Side-chain substitutions in a minibinder against CheW

The site on the cyanobacterial chemotaxis protein CheW poses a problem of mixed chemistry. Its strands and loops present aliphatic side chains beside a tryptophan, a histidine and open backbone groups, so a binder has to cover nonpolar surface while accommodating polar atoms. Every structure and binding outcome here is a computational prediction, not a measurement.

Target sequence: MSENLSIPDAQVSSTPPQDSALVPLSERSEQFLRLSLANMEVLLPVRQLTEVLNIPLGQIVPIPHMPAWVMGVYNWRGEILWMVDLGHLCGLTPWYQQSTYGSAHSSAVLQVRQPEVRSSPSKSKIVGLVVRHIGEIENCNPNKIQALPPGSTPPELAPLLRGYWWQPEGDMLAVLDGEALIRAMPS

Starting binder, 68 residues: SERLYEMLKRNPGFLAEVVDPYAEQRVEEGGDGYVTDEVLFDFFVEEFDFTEEQARELIEIYREYRNQ

In silico complex, binder last:
């Protein structure tokens, strides 16, 4: 019960033997996928991503009267998957202004489910995010993700952010909020 | 265009997702609470470059879906 709390014997480096069973570092970290956009890199939680795709050029079908960052739709496993230019949504150079000589679009499929909400089962809470490159998985303690003052974040990016993570090597990576991304989608 | 027509024809729910935002805007602009088949026809022909036959078929599918 009390042995260790308020007394300087905390000291007592006599930590309980369960220190080794306390909480492995892997349980305190969350996995994020690093995604390269036009001129910045971002993180998305792996738990909100279901798949990585390489979609052949021309397989995304444009839909008129959509925001410019909506690239169109793709037939994914017999279902309609909306495809979004993530960099453009974040306020960066649109995909159609980028030189690419690859054979396909690198994409990550975002899926966000809320157990209490079933108001739109026919509306997919799934979206394909087209990016320049799919990078490595990063392990990050979510408590180290820091909010920045509102004025320091570009206006298009701000509503999509969970925060920023400052890596030990000095890189600062924007961490996106998958739920905010879904809320930003049309209709 | 032919590929998009087939996707819309086969997926009435997707067709509604495409049409509803436009129809809702046109209802508000018209002020009568109803989008006409003429407005939808022009939408499909002018914005999607569908044939007149394709446009009429999609309007029928859309109306059937919305009547459920």

At the start, binder helix 1 lies against target Val61, Ile63 and Val73, helix 2 reaches Ile80 and Trp82, and helix 3 meets Pro64 and His65. Each variant is made from, and compared with, the parent sequence, meaning the best design so far. In what follows, residues numbered below 50 are the binder's and the rest are the target's.

Within the binder, Phe48Tyr decreases predicted affinity for the target. Phe48 rests against target Pro64, whereas the variant cannot be placed reliably. The added hydroxyl may be poorly tolerated at this nonpolar contact.

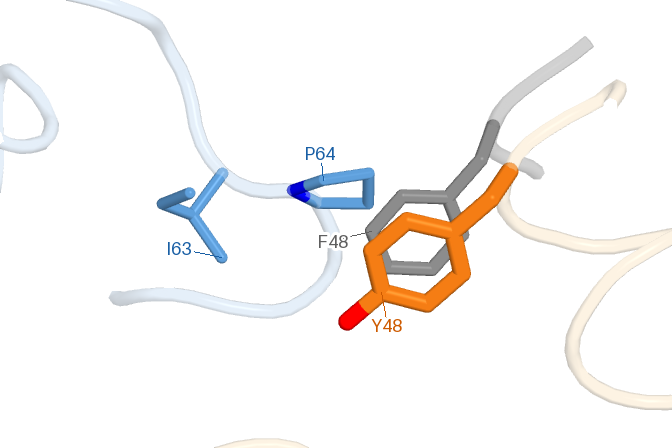
Phe48Tyr beside target Ile63 and Pro64, with the old side chain gray, the new one orange and target residues blue. In every panel, a dashed line is a polar contact in that particular model; the text follows the consensus of the predictions, so the two can differ.

The next change is Arg10Asn + Glu47Asp, and the modelled hold on the target is tighter. Position 10 makes no persistent contact in either form. Asp47 keeps the contact Glu47 has with target His65 and adds a hydrogen bond to it. The shorter side chain may position its carboxylate better, though neither substitution is tested alone. Both enter the parent sequence.

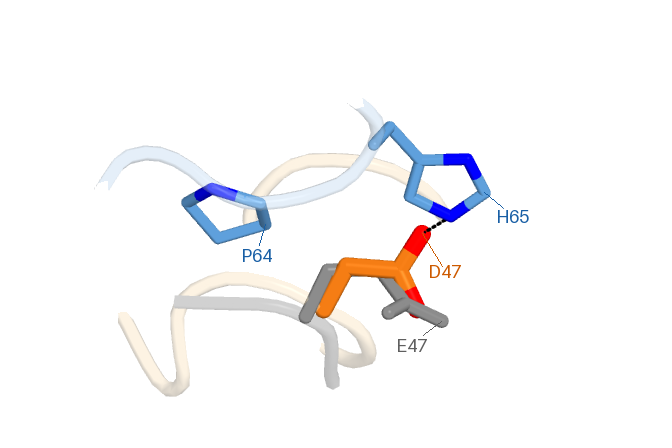
Glu47Asp beside target Pro64 and His65.

Following Phe43Leu, the binder is predicted to bind more weakly. Leucine loses the phenyl ring's contact with target His65, and binder Tyr22 also leaves that histidine. New contacts from Arg3, Met7 and Asn11 apparently do not compensate.

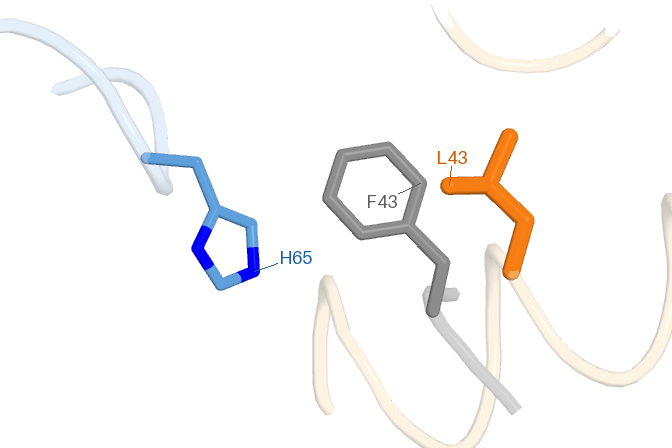
Phe43Leu beside target His65.

The Pro21Ile substitution increases the binder's computed affinity. Proline has no lasting target contact, while isoleucine reaches Met66, Pro186 and Ser187. Elsewhere, binder Gln25 gains a hydrogen bond to the His65 backbone, Asn11 meets Ile80, and Phe48 meets Ile63. Added nonpolar burial probably helps, and removing proline may also regularize helix 2. Ile21 is carried forward.

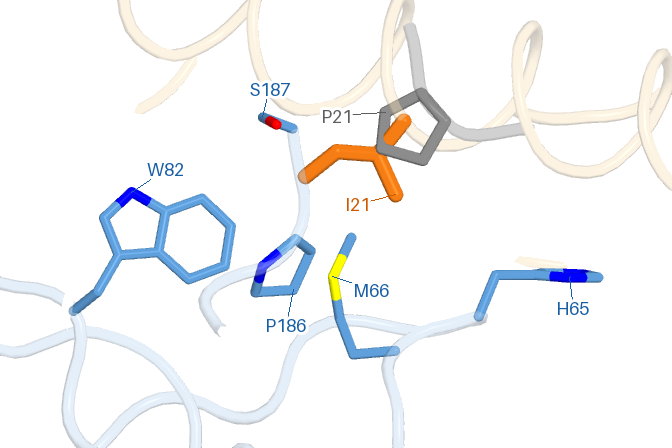
Pro21Ile among target His65, Met66, Trp82, Pro186 and Ser187.

With Arg3Ala + Glu17Leu, the predicted hold is far looser. Arg3 hydrogen-bonds to the backbone of target Gly58, but alanine only grazes Val61. Leu17 lies against Trp82 and Ser187 without glutamate's hydrogen bond to Trp82, and binder Val18 loses that ring. Either lost bond could contribute.

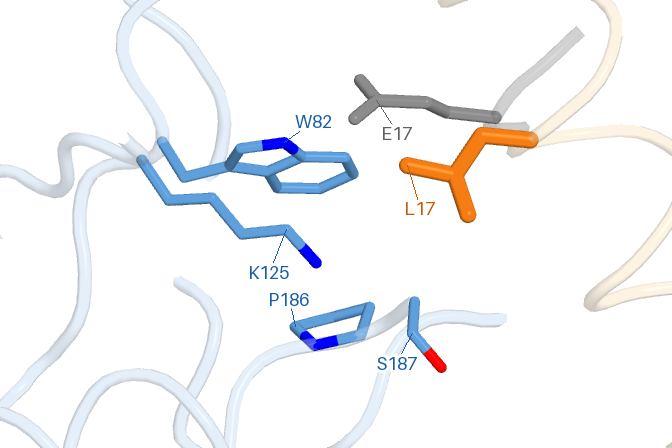
Glu17Leu near target Trp82, Lys125, Pro186 and Ser187.

Following Arg3Glu + Asp49Gly, the binder is expected to bind much more weakly. Glu3 touches target Gly58 without the backbone hydrogen bond, and loop position 49 has no stable contact before or after. The binder shifts: Leu4 leaves Ile63 and Met7 leaves Val73 and Ile80, while Phe14 picks up Val61, Tyr74 and Asn75. The lost bond or a more flexible loop might be responsible.

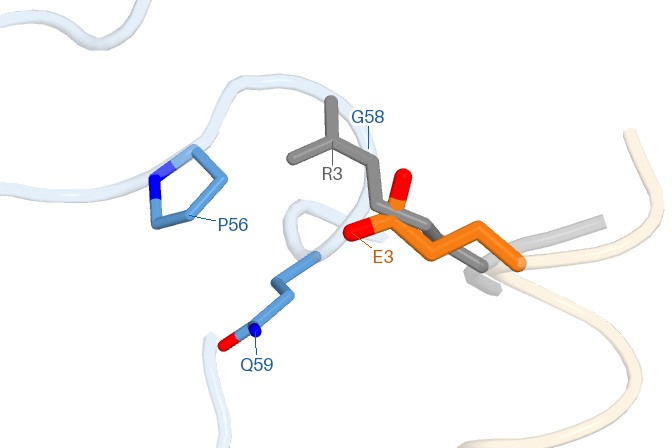
Arg3Glu near target Pro56, Gly58 and Gln59, with the old binder superimposed on the new pose.

On its own, Glu17Ile decreases predicted affinity. The hydrogen bond to target Trp82 gives way to a contact with Ser187, and Val18 again loses Trp82, although Phe14 gains Ile63. As with leucine here, the likely cost is an indole NH left without its acceptor.

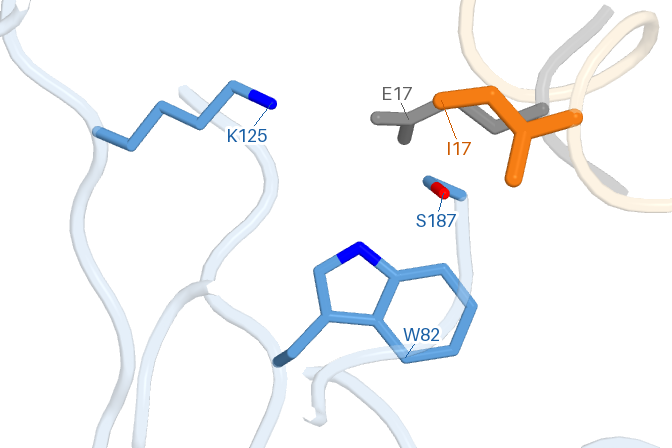
Glu17Ile near target Trp82, Lys125 and Ser187.

For Leu4Lys + Phe14His, the computed hold is far looser. In the parent sequence, Leu4 covers target Val61 and Ile63, and Phe14 covers Val73, Ile80 and Trp82. The variant has no dependable binding orientation. Polar groups probably suit this hydrophobic patch poorly, but the two effects cannot be separated.

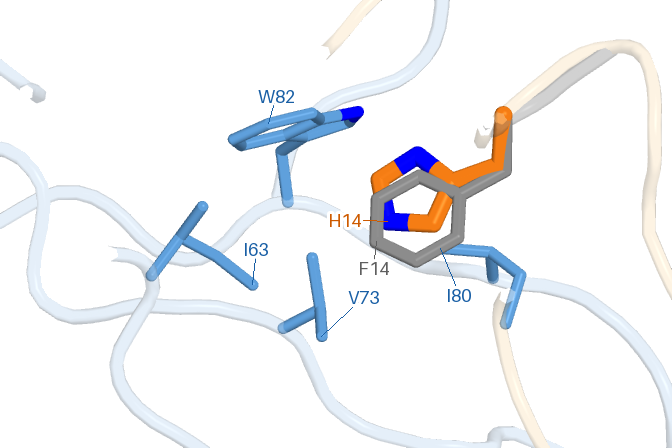
Phe14His near target Ile63, Val73, Ile80 and Trp82, with the variant superimposed on the earlier design's pose.

After Val18Ala, the binder is modelled as binding much more weakly. Valine bridges target Ile63 and Trp82, and with alanine the placement of the binder becomes uncertain. So large an effect from trimming two methyl groups suggests that this space needs filling.

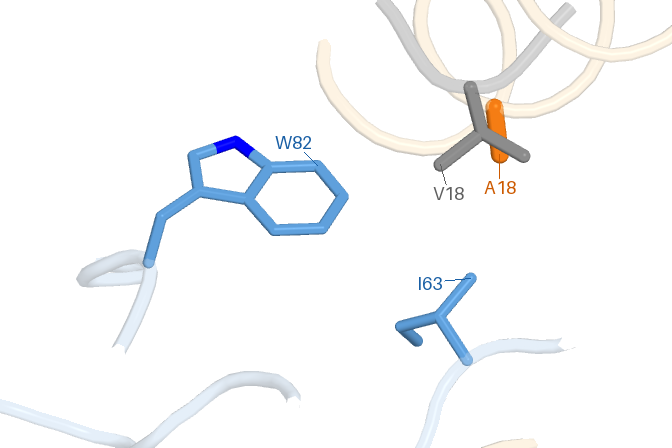
Val18Ala beside target Ile63 and Trp82.

Together, Tyr22Leu + Glu24Lys increase predicted affinity. Leucine keeps tyrosine's contact with target His65, and Lys24 brushes Ser187, where Glu24 has no regular partner. Phe14 gains Ile63 while Phe43 loses His65. Lysine might favor the target's nearby C-terminal carboxylate, but these small contact changes do not clearly explain the gain. Both substitutions join the parent sequence.

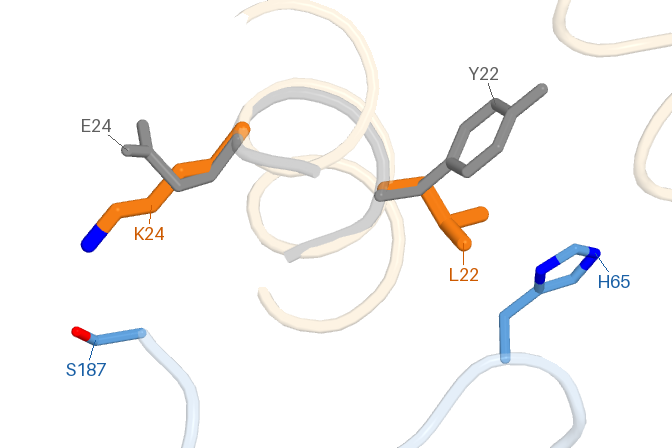
Tyr22Leu + Glu24Lys near target His65 and Ser187.

The change Ile21Ala + Gln25Glu leaves the modelled hold far looser. Ile21 spans target Met66, Trp82, Pro186 and Ser187, of which alanine retains only Met66. Glu25 still hydrogen-bonds to His65, but no longer to its backbone. Met7 loses Asn75 and Ile80 and Phe14 loses Ile63, though Phe43 regains His65. Both reduced burial and the altered bond are plausible costs.

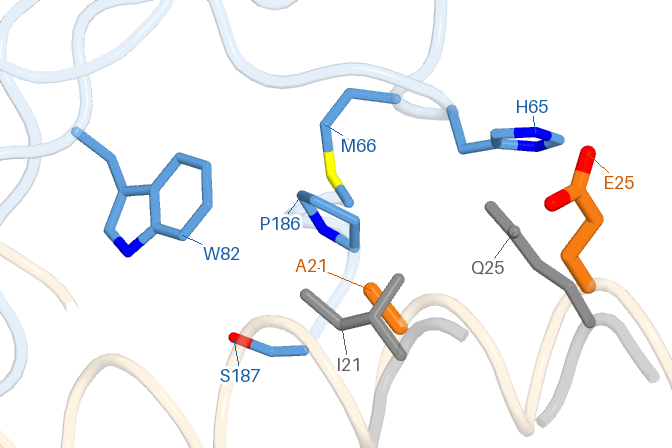
Ile21Ala + Gln25Glu among target His65, Met66, Trp82, Pro186 and Ser187.

Following Arg3Asp + Phe48Met, the binder is predicted to bind about as strongly as before, in a different orientation. Arg3, which by now leans on target Val61, gives way to an aspartate that skims Gln59. Met48 meets Val61 and Pro62 in place of phenylalanine's Ile63 and Pro64. Neither original residue seems indispensable, at least when they change together. The parent sequence stays.

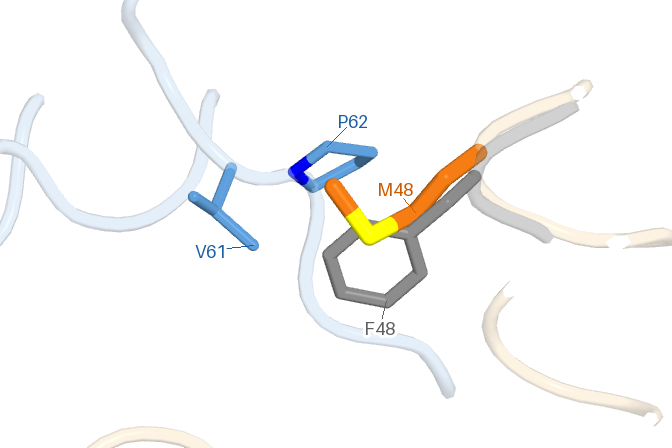
Phe48Met near target Val61 and Pro62, with the old binder superimposed on the new pose.

Within the binder, Leu4Ile + Ile21Leu greatly decreases computed affinity. Ile4 still touches target Val61 and Ile63, while Leu21 keeps Met66, Pro186 and Ser187 but misses Trp82. Arg3 and Met7 leave Val61, and Phe43 replaces Leu22 at His65. Since both substitutions exchange isomers, branching at one or both positions appears to matter.

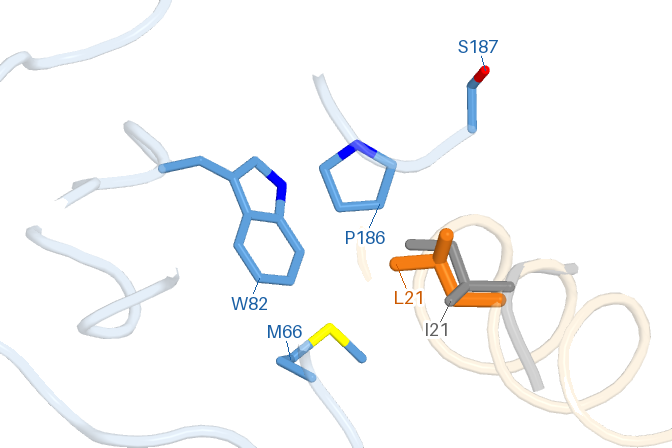
Ile21Leu among target Met66, Trp82, Pro186 and Ser187.

With Met7Ile + Gln25Met, the expected hold is looser. Met7 stretches across target Val61, Val73, Tyr74, Asn75 and Ile80, whereas the shorter, branched isoleucine reaches only Val61 and Ile80. Met25 touches His65 without glutamine's backbone hydrogen bond. Either loss may account for the decline.

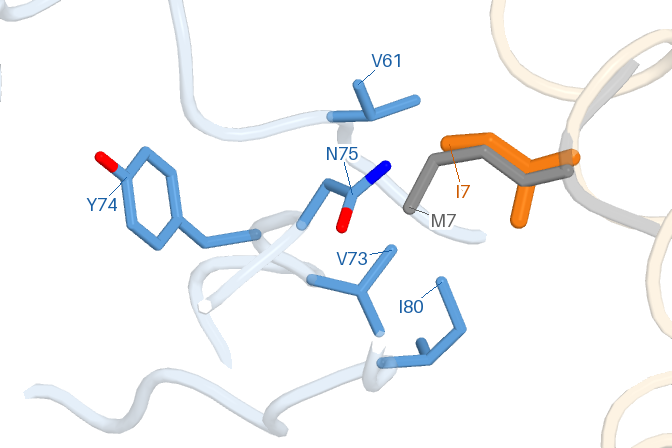
Met7Ile near target Val61, Val73, Tyr74, Asn75 and Ile80.

Following Glu17Phe + Lys24Tyr, predicted binding is much weaker. In the parent sequence, Glu17 both lies against and hydrogen-bonds to target Trp82, and Lys24 lightly touches Ser187. The variant yields no trustworthy arrangement. This fits a preference for an acceptor at position 17, although crowding by either new ring is also possible.

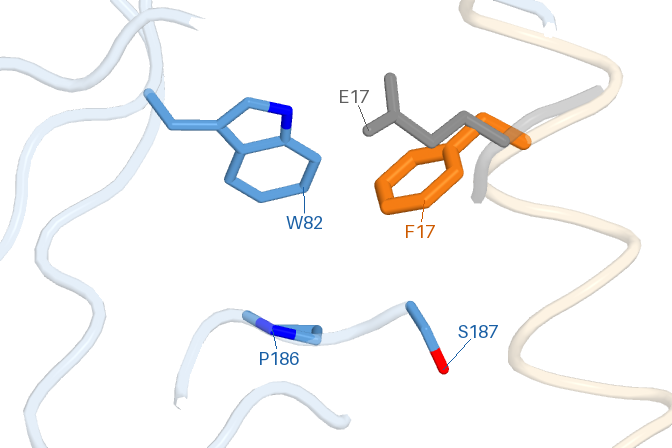
Glu17Phe near target Trp82, Pro186 and Ser187.

The Ile21His substitution sharply decreases modelled affinity. Histidine keeps target Met66 and adds a hydrogen bond to the His65 backbone, but gives up Trp82, Pro186 and Ser187. The new bond apparently cannot replace isoleucine's nonpolar fit.

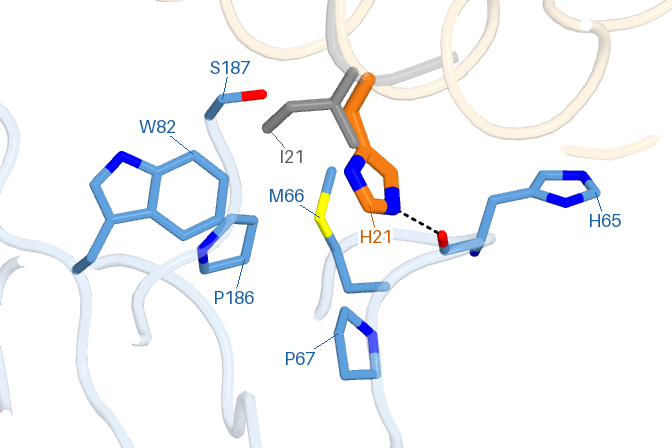
Ile21His among target His65, Met66, Pro67, Trp82, Pro186 and Ser187.

The best design overall carries Arg10Asn + Pro21Ile + Tyr22Leu + Glu24Lys + Glu47Asp. It is predicted to bind far better than the starting binder, with a confidently modelled interface.

Final sequence: SERLYEMLKNNPGFLAEVVDILAKQRVEEGGDGYVTDEVLFDFFVEDFDFTEEQARELIEIYREYRNQ

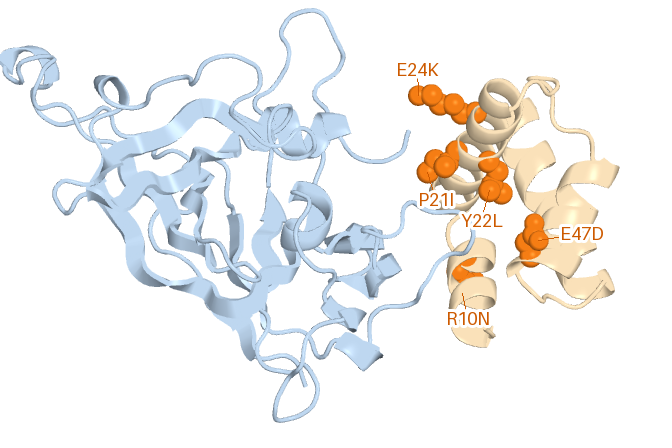
The final complex, with the target pale blue, the binder pale orange and side chains that differ from the start as orange spheres.

The predictions favor a closely fitted hydrophobic face, with binder Leu4, Met7, Phe14 and Val18 covering target Val61, Ile63, Val73, Ile80 and Trp82, and Ile21 extending it to Met66 and Pro186. Single substitutions support valine at 18 and isoleucine at 21. The case for leucine at 4, a long flexible chain at 7 and a nonpolar ring at 14 rests on contacts and paired changes. On helix 3, phenylalanine is preferred to leucine at 43 and to tyrosine at 48 in the backgrounds tested.

Around that face, the predictions favor hydrogen-bonding side chains: Glu17 for target Trp82 and, less certainly, Gln25 for the His65 backbone and Asp47 for His65 itself. They argue against hydrophobic replacements at 17, smaller or polar residues in the nonpolar face, and treating leucine and isoleucine as interchangeable.